# Nanobody mutations at the interface with a chagasin domain protein

The target is a proteinase inhibitor I42 chagasin domain-containing protein from Bacillales.

Target sequence: MQQVGLESNGQMLTLQVQKQLEILLPSNPTTGYMWVEIHKGDMKFFRLDSSDIITDGSIEQYGKGGHQRWLITSISPGQSDILFRYQQPWDDTTIDQTFQLTVVVSV

Starting nanobody (VHH), numbered sequentially along the chain: QVQLVESGGGLVQAGDSLRLSCAASGRTSSVHAMGWFRQAPGKERERVASIMLVWGTTDYADSVKGRFTISRDNAKRTLYLQMNTLKPEDTAVYYCAAFTMTNNSYWGQGTQVTVSS

Computed backbone of the complex, before any changes:
């Protein structure tokens, strides 16, 4: 299973059908910020699943960052984009970062 | 779908305390953040307090720090706002809100808090 992070922002990645891609993005919940899914892609070509925020598990968890995790499972050939924004979820004027990835599914 | 129902609002005098409750139902496992927001007549809605549910971290507007406390019970189905030392400027409709990673927000109907001098 391929794993990517912020370094893949703005990139195009190709998956064969019936493969998985894991996305891990840094997230610091002590700031009130989280990654919000703006565009989830086209479910005809791949499925995007999210999980709970993953912590580092230290005694300093408050004030320390963690990760938000997504799993992409390819379905059929095609191409679609995902777009996430790192912001306070109640305030679209607080956008700190964006993450965009073009996912291409091929045979 | 998440449904939120606020209760506990009312008319009180300055210096009094009041506790707001927000009962959450539906697909609450998808909720990552919750908060209390308020809107006074002629003003924009503002955040009063927020909580990030995984870590339990809280944050407050400057105007309410030290007076208001946000909390959630162990079942994580009810959100509370304990409001102490109330002032006339705290008069507003108070809303409970829940936020998901999937760019969805859910809002209650609001409960009126009126603080007379």
């Amino acid at each position: 299973m391929q794993q990517v992070g912020l370094e893949s922002n703005g990139q195009m990645l190709t998956l064969q059908v019936q493969k998985q891609l894991e996305i891990l993005l840094p997230s610091n919940p002590t700031t009130g910020y989280m990654w919000v899914e703006i565009h989830k892609g086209d479910m005809k070509f791949f499925r995007l699943d999210s999980s709970d925020i993953i912590t580092d598990g230290s005694i300093e968890q408050y004030g320390k960052g963690g990760h938000q995790r997504w799993l992409i499972t390819s379905i059929s050939p095609g191409q679609s984009d995902i777009l996430f924004r790192y912001q306070q979820p109640w305030d679209d004027t607080t956008i700190d970062q964006t993450f965009q990835l073009t996912v291409v599914v091929s045979v | 779908q998440v449904q939120l129902v606020e209760s506990g609002g009312g008319l009180v005098q300055a210096g009094d305390s009041l506790r707001l409750s927000c009962a959450a139902s539906g697909r609450t496992s998808s909720v990552h953040a919750m908060g209390w927001f308020r809107q006074a007549p002629g003003k924009e809605r503002e955040r009063v307090a927020s909580i990030m549910l995984v870590w339990g971290t809280t944050d407050y507007a400057d105007s309410v720090k030290g007076r208001f406390t946000i909390s959630r019970d162990n079942a994580k189905r009810t959100l509370y706002l304990q409001m102490n030392t109330l002032k006339p400027e705290d008069t507003a409709v108070y809303y409970c809100a829940a936020f998901t990673m999937t760019n969805n927000s859910y809002w209650g109907q609001g409960t009126q808090v009126t603080v007379s001098s």

All structures and binding outcomes here come from computation, and none from experiment.

## CDR1 and CDR2

Round 1 combines A33→I, M52→F and W55→Y in the nanobody, and predicted affinity is essentially unchanged. I33 reaches the target's G32, M34 and P89, whereas alanine only grazed P89. F52 adds target I53 to the methionine's contacts with P29, G32 and M34. Y55 keeps the tryptophan's packing on target P29, I53 and T55 and hydrogen bonds to the I53 backbone. The nanobody's S50, however, loses touch with target W90. The starting design is retained.

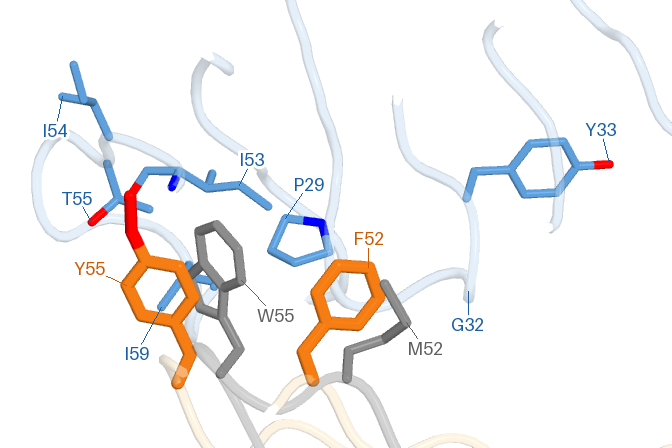
W55→Y and M52→F near target P29, G32, I53 and T55, with old side chains in gray, new ones in orange and target residues in blue. Here and below, any dashes link polar atoms that lie close in one sampled model; the text counts only contacts that most of the models share.

In round 2, M52→Y alone scores below the starting design and is dropped. Methionine lay against target P29, G32 and M34, but the tyrosine variant has no reliable modelled pose. Since phenylalanine was tolerated in round 1, albeit alongside other mutations, the difficulty may be fitting a hydroxyl into this largely nonpolar spot.

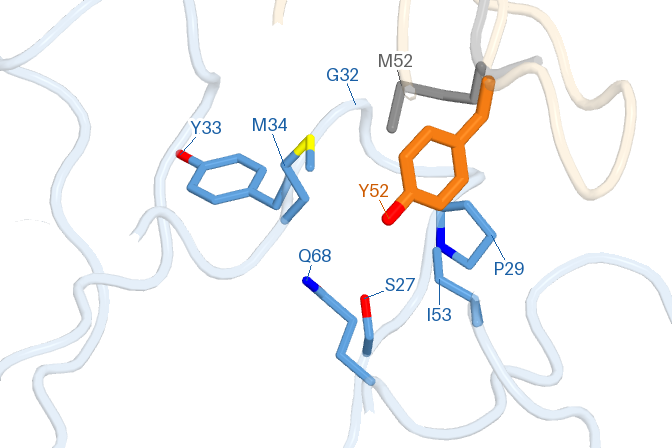
M52→Y with target P29, G32, M34 and I53.

Round 3 makes H32→K, and predicted affinity rises. Histidine packed against target M34 and I53. Lysine keeps the M34 contact and forms a salt bridge with target D52, while the nanobody's N103 gains a contact with target I38. A flexible carbon chain with a charged tip plausibly suits a site where nonpolar and acidic residues meet. K32 is carried forward.

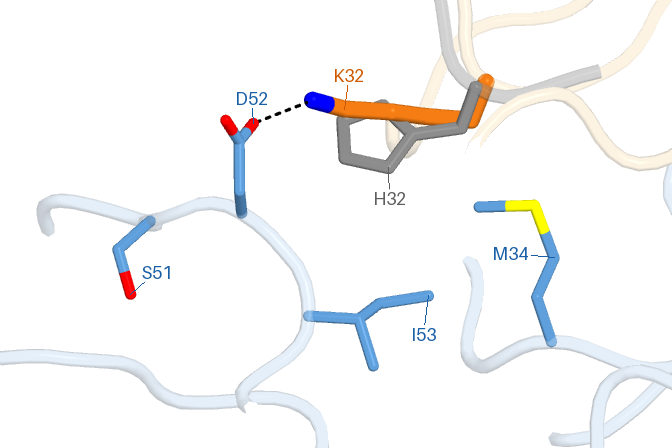
H32→K beside target M34, S51, D52 and I53.

With V54→A, W55→F and N104→D, the round 4 design is predicted to bind better again and becomes the best design so far. A54 rests on target I53, which valine did not steadily reach. F55 keeps target P29 and T55 but exchanges I53 for G65. Position 104 has no lasting target contact as either residue. The nanobody's K32 gives up its salt bridge and packs on target I53, and its M101 shifts from target S50 to S51 and D52. The gain cannot be assigned to one mutation, but it evidently does not require the salt bridge.

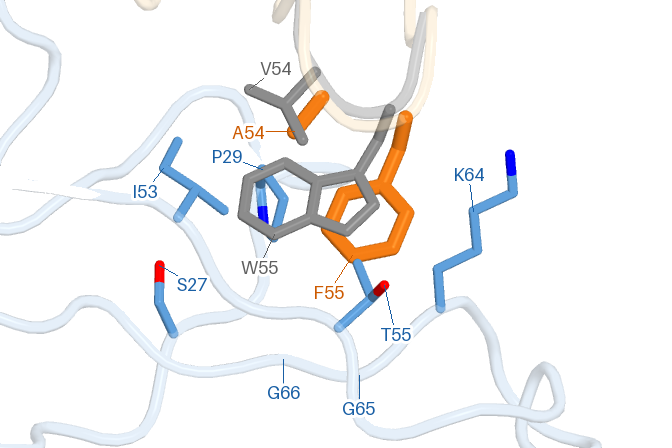
W55→F and V54→A with target P29, I53, T55 and G65.

## CDR3 and CDR1 along the target's strands and W90 loop

Round 5 introduces F99→S, T102→G and N103→D and scores far below the best design so far. Previously, F99 packed against target P89 and W90, N103 lay on target V36 and I38, and T102 brushed the nearby strands. No dependable pose emerges for the variant. Loss of the aromatic ring, a looser loop or a new negative charge near target E37 could each contribute. None of the mutations is kept.

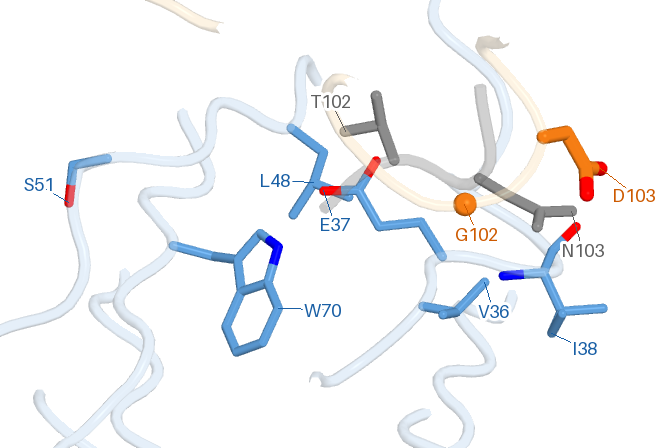
T102→G and N103→D near target V36, E37 and I38.

In round 6, S30→I lowers predicted affinity and is discarded. Neither side chain makes steady contact with the target, so direct contacts do not explain the result. The effect may be indirect, since the nanobody's K32 and A54 both leave target I53, and M101 leaves target S51.

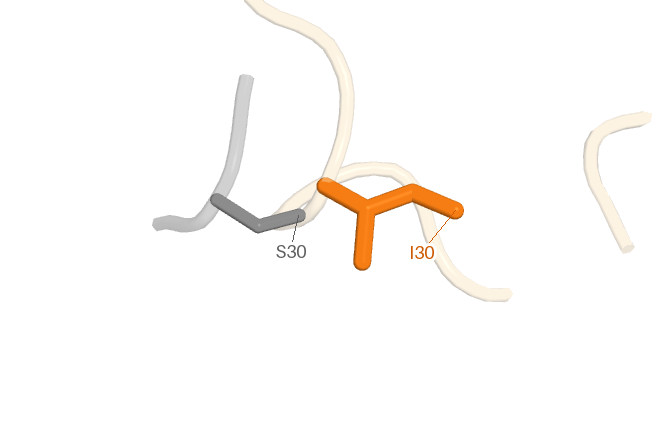
S30→I, with no target residue close enough to be drawn.

The K32→F variant of round 7 is expected to be a far weaker binder, so lysine stays. Phenylalanine touches the same target residues, M34 and I53, although the nanobody's A54 loses its contact with I53. A rigid, wholly nonpolar ring may suit the neighborhood of target D52 less well than either lysine or histidine.

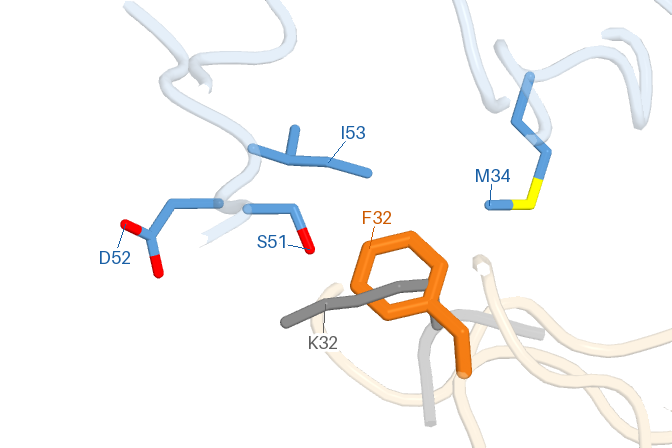
K32→F beside target M34, D52 and I53.

Round 8 brings together S30→I, K32→H and F55→W, and scores about level with the best design so far, which stands. I30 again has no steady partner. H32 keeps target I53 but loses M34, while W55 retains target P29 and T55 and trades G65 for S27 and I53. The nanobody's M101 gains target I53, and its T57 loses target T30. Because I30 and H32 each fared worse than the alternative in earlier single comparisons, the broad tryptophan ring may be compensating, though this round does not isolate it.

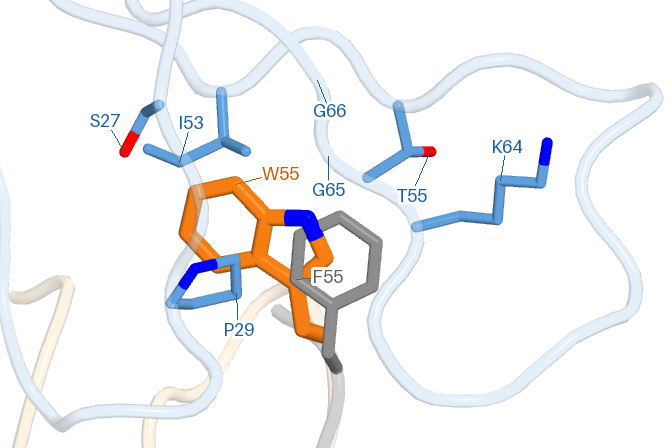
F55→W with target S27, P29, I53 and T55.

Predicted affinity falls sharply with F99→W in round 9, and the mutation is rejected. Both rings pack against target P89 and W90, but with tryptophan the nanobody's A54 no longer reaches target I53. The larger indole may shift the way the nanobody sits, which would suggest that size matters here as well as aromatic character.

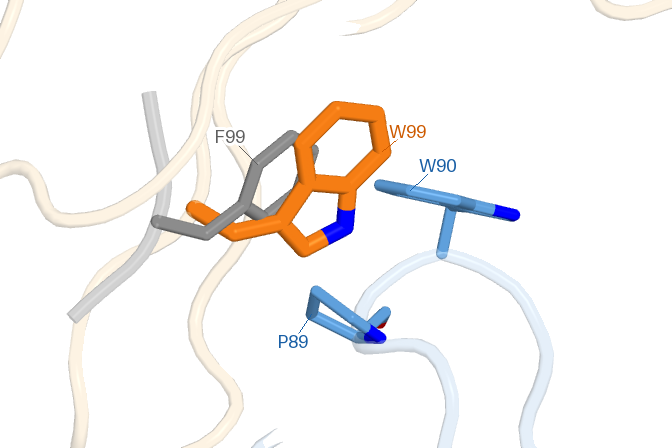
F99→W against target P89 and W90.

Round 10 combines M52→E, F99→I and M101→H, and the design is predicted to bind far worse. Before the change, M52 touched target P29, G32, M34 and W90, and F99 lay against P89 and W90. M101 spanned target M34, S51, D52, Q68 and W70, with a backbone-to-backbone hydrogen bond to E37. The variant cannot be placed with confidence and is set aside. Putting charged or polar groups in place of both methionines is a plausible cause, but it cannot be separated from the loss of the F99 ring.

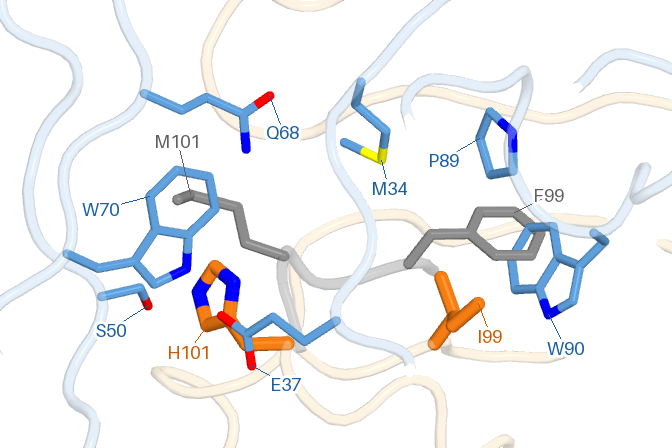
M101→H and F99→I with target M34, E37, W70, P89 and W90.

## The surface from the target's I53 to W90

In round 11, A33→V, S50→Q and F55→Y together raise predicted affinity, giving a new best design so far. V33 only skims target M34 and P89, as alanine did, and now also brushes W90. Q50 packs on target W90 like the serine before it, but has a longer side chain to lay against the ring. Y55 keeps target P29 and T55 and exchanges G65 for I53, which the nanobody's M101 now reaches too. This round alone does not show which mutation matters.

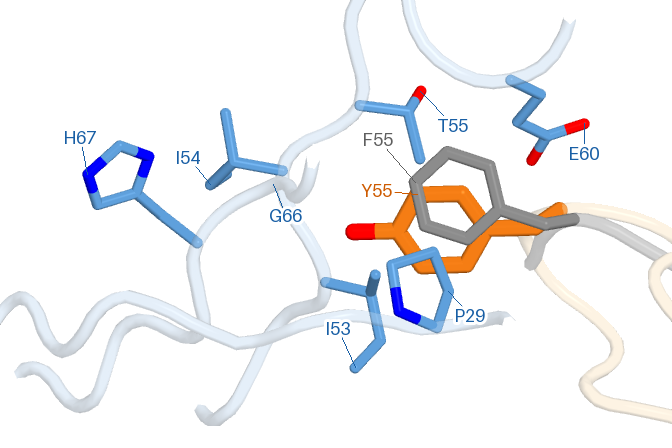
F55→Y with target P29, I53 and T55.

Round 12 makes A54→N, Y55→T and M101→I, and scores far below the best design so far. N54 has only a glancing contact with target I53, and the nanobody's new threonine at 55 retains just target P29. I101 preserves the backbone hydrogen bond to target E37 and packs on M34, E37 and W70, but loses S51, D52, I53 and Q68. The nanobody's M52 moves from target G32 to P29, and K32 leaves target I53 and regains its salt bridge with D52. The broad loss of packing around I53 probably outweighs that bridge. All three mutations are dropped.

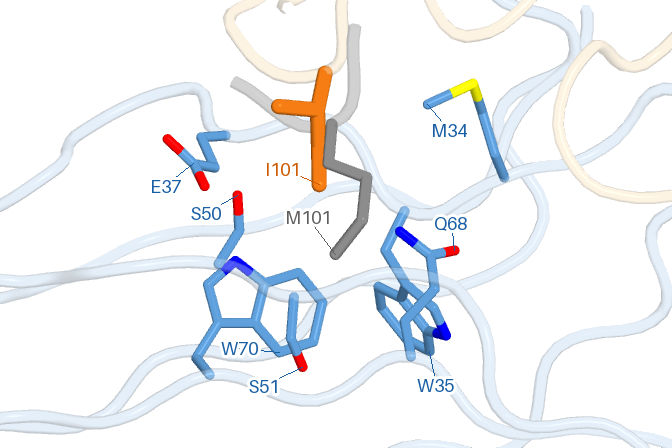
M101→I with target M34, E37, S51, Q68 and W70.

The round 13 design, carrying Q50→D, Y55→R and F99→H, is expected to be a much weaker binder and is not pursued. Q50 and F99 had flanked target W90, while Y55 covered target P29, I53 and T55. The variant yields no trustworthy pose. Each mutation brings charge or polarity to a largely nonpolar patch, a likely problem, though their separate effects are unknown.

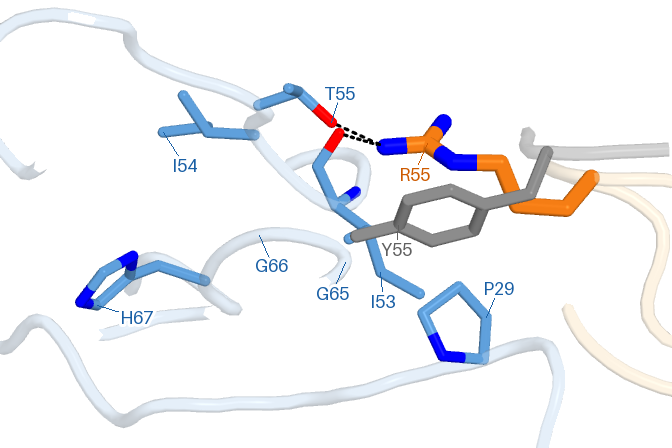
Y55→R near target P29, I53 and T55.

Round 14 reverses one earlier mutation with Y55→F, and predicted affinity falls. Phenylalanine keeps target P29, I53 and T55 and even adds I59, while the nanobody's M52 gains target P29, so the packing does not explain the drop. The tyrosine hydroxyl may make a useful polar interaction, although its hydrogen bond to the target's I53 backbone, seen in round 1, is not evident in the best design so far. Y55 is retained.

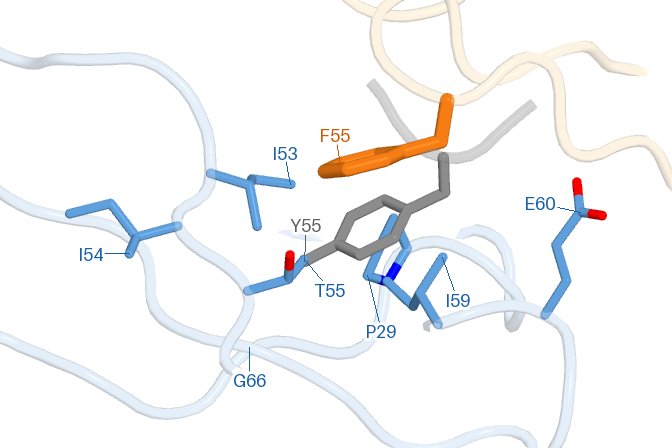
Y55→F with target P29, I53, T55 and I59.

In round 15, the Q50→S reversion is predicted to bind worse, so glutamine stays. Both residues contact target W90. The longer glutamine may simply cover the indole more fully. Together with round 14, this supports a contribution from both Q50 and Y55 to the gain in round 11.

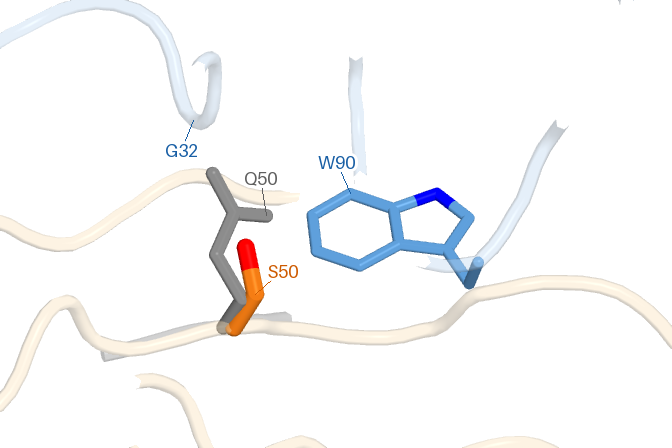
Q50→S near target G32 and W90.

Round 16 tests V33→I and leaves predicted affinity about the same. Isoleucine turns valine's light contacts with target M34, P89 and W90 into firmer packing. The nanobody's K32 gains a hydrogen bond to the backbone of target S51 and its M52 reaches target P29, but M101 loses target M34. These gains and losses may offset one another, and V33 is kept.

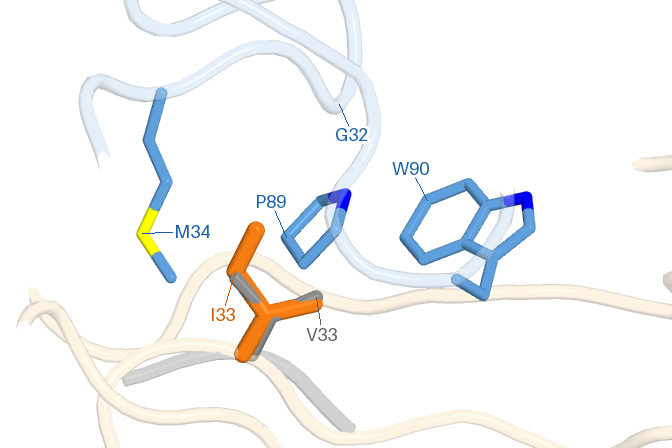
V33→I with target G32, M34, P89 and W90.

## The whole interface

The best design overall comes from round 11 and carries H32→K, A33→V, S50→Q, V54→A, W55→Y and N104→D. It scores far above the starting design, and its interface is predicted with confidence.

Final sequence: QVQLVESGGGLVQAGDSLRLSCAASGRTSSVKVMGWFRQAPGKERERVAQIMLAYGTTDYADSVKGRFTISRDNAKRTLYLQMNTLKPEDTAVYYCAAFTMTNDSYWGQGTQVTVSS

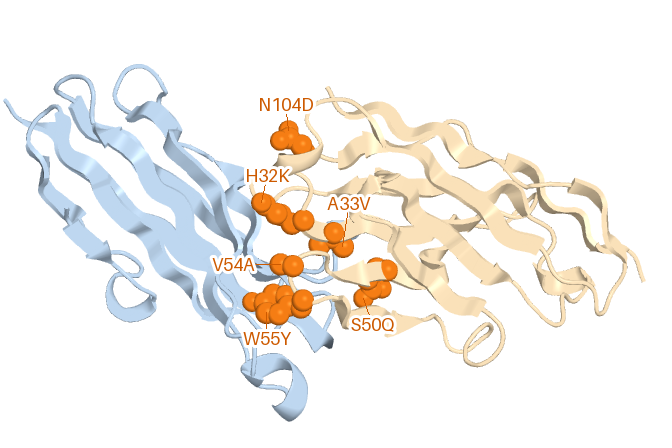
The final complex, with the target in pale blue, the nanobody in pale orange and side chains that differ from the start as orange spheres.

The predictions favor a binder that covers three neighboring parts of this target. At the target's P89 and W90, they favor phenylalanine at nanobody position 99 and glutamine over serine at 50, with framework F37 and R47 also lying against W90. Position 33 accepts either valine or isoleucine.

Around the target's P29, I53 and T55, they favor an aromatic ring at 55, with tyrosine ahead of phenylalanine. It is accompanied by M52 against target G32, a small A54 against I53, and T57 hydrogen bonded to the P29 backbone.

Along the target's strands, the favored design has a long, flexible M101 reaching from M34 and I53 to W70 while its backbone pairs with E37. The nanobody's T102 meets target K40, and N103 meets V36 and I38. Lysine is preferred at nanobody position 32, against target M34 and I53, even without a lasting salt bridge.

The predictions disfavor phenylalanine at 32, tyrosine at 52, tryptophan at 99 and, on its own, isoleucine at 30. They also disfavor combinations that put smaller, polar or charged residues in place of the nonpolar and aromatic side chains at 52, 55, 99 and 101. Added contacts alone do not reliably raise predicted affinity.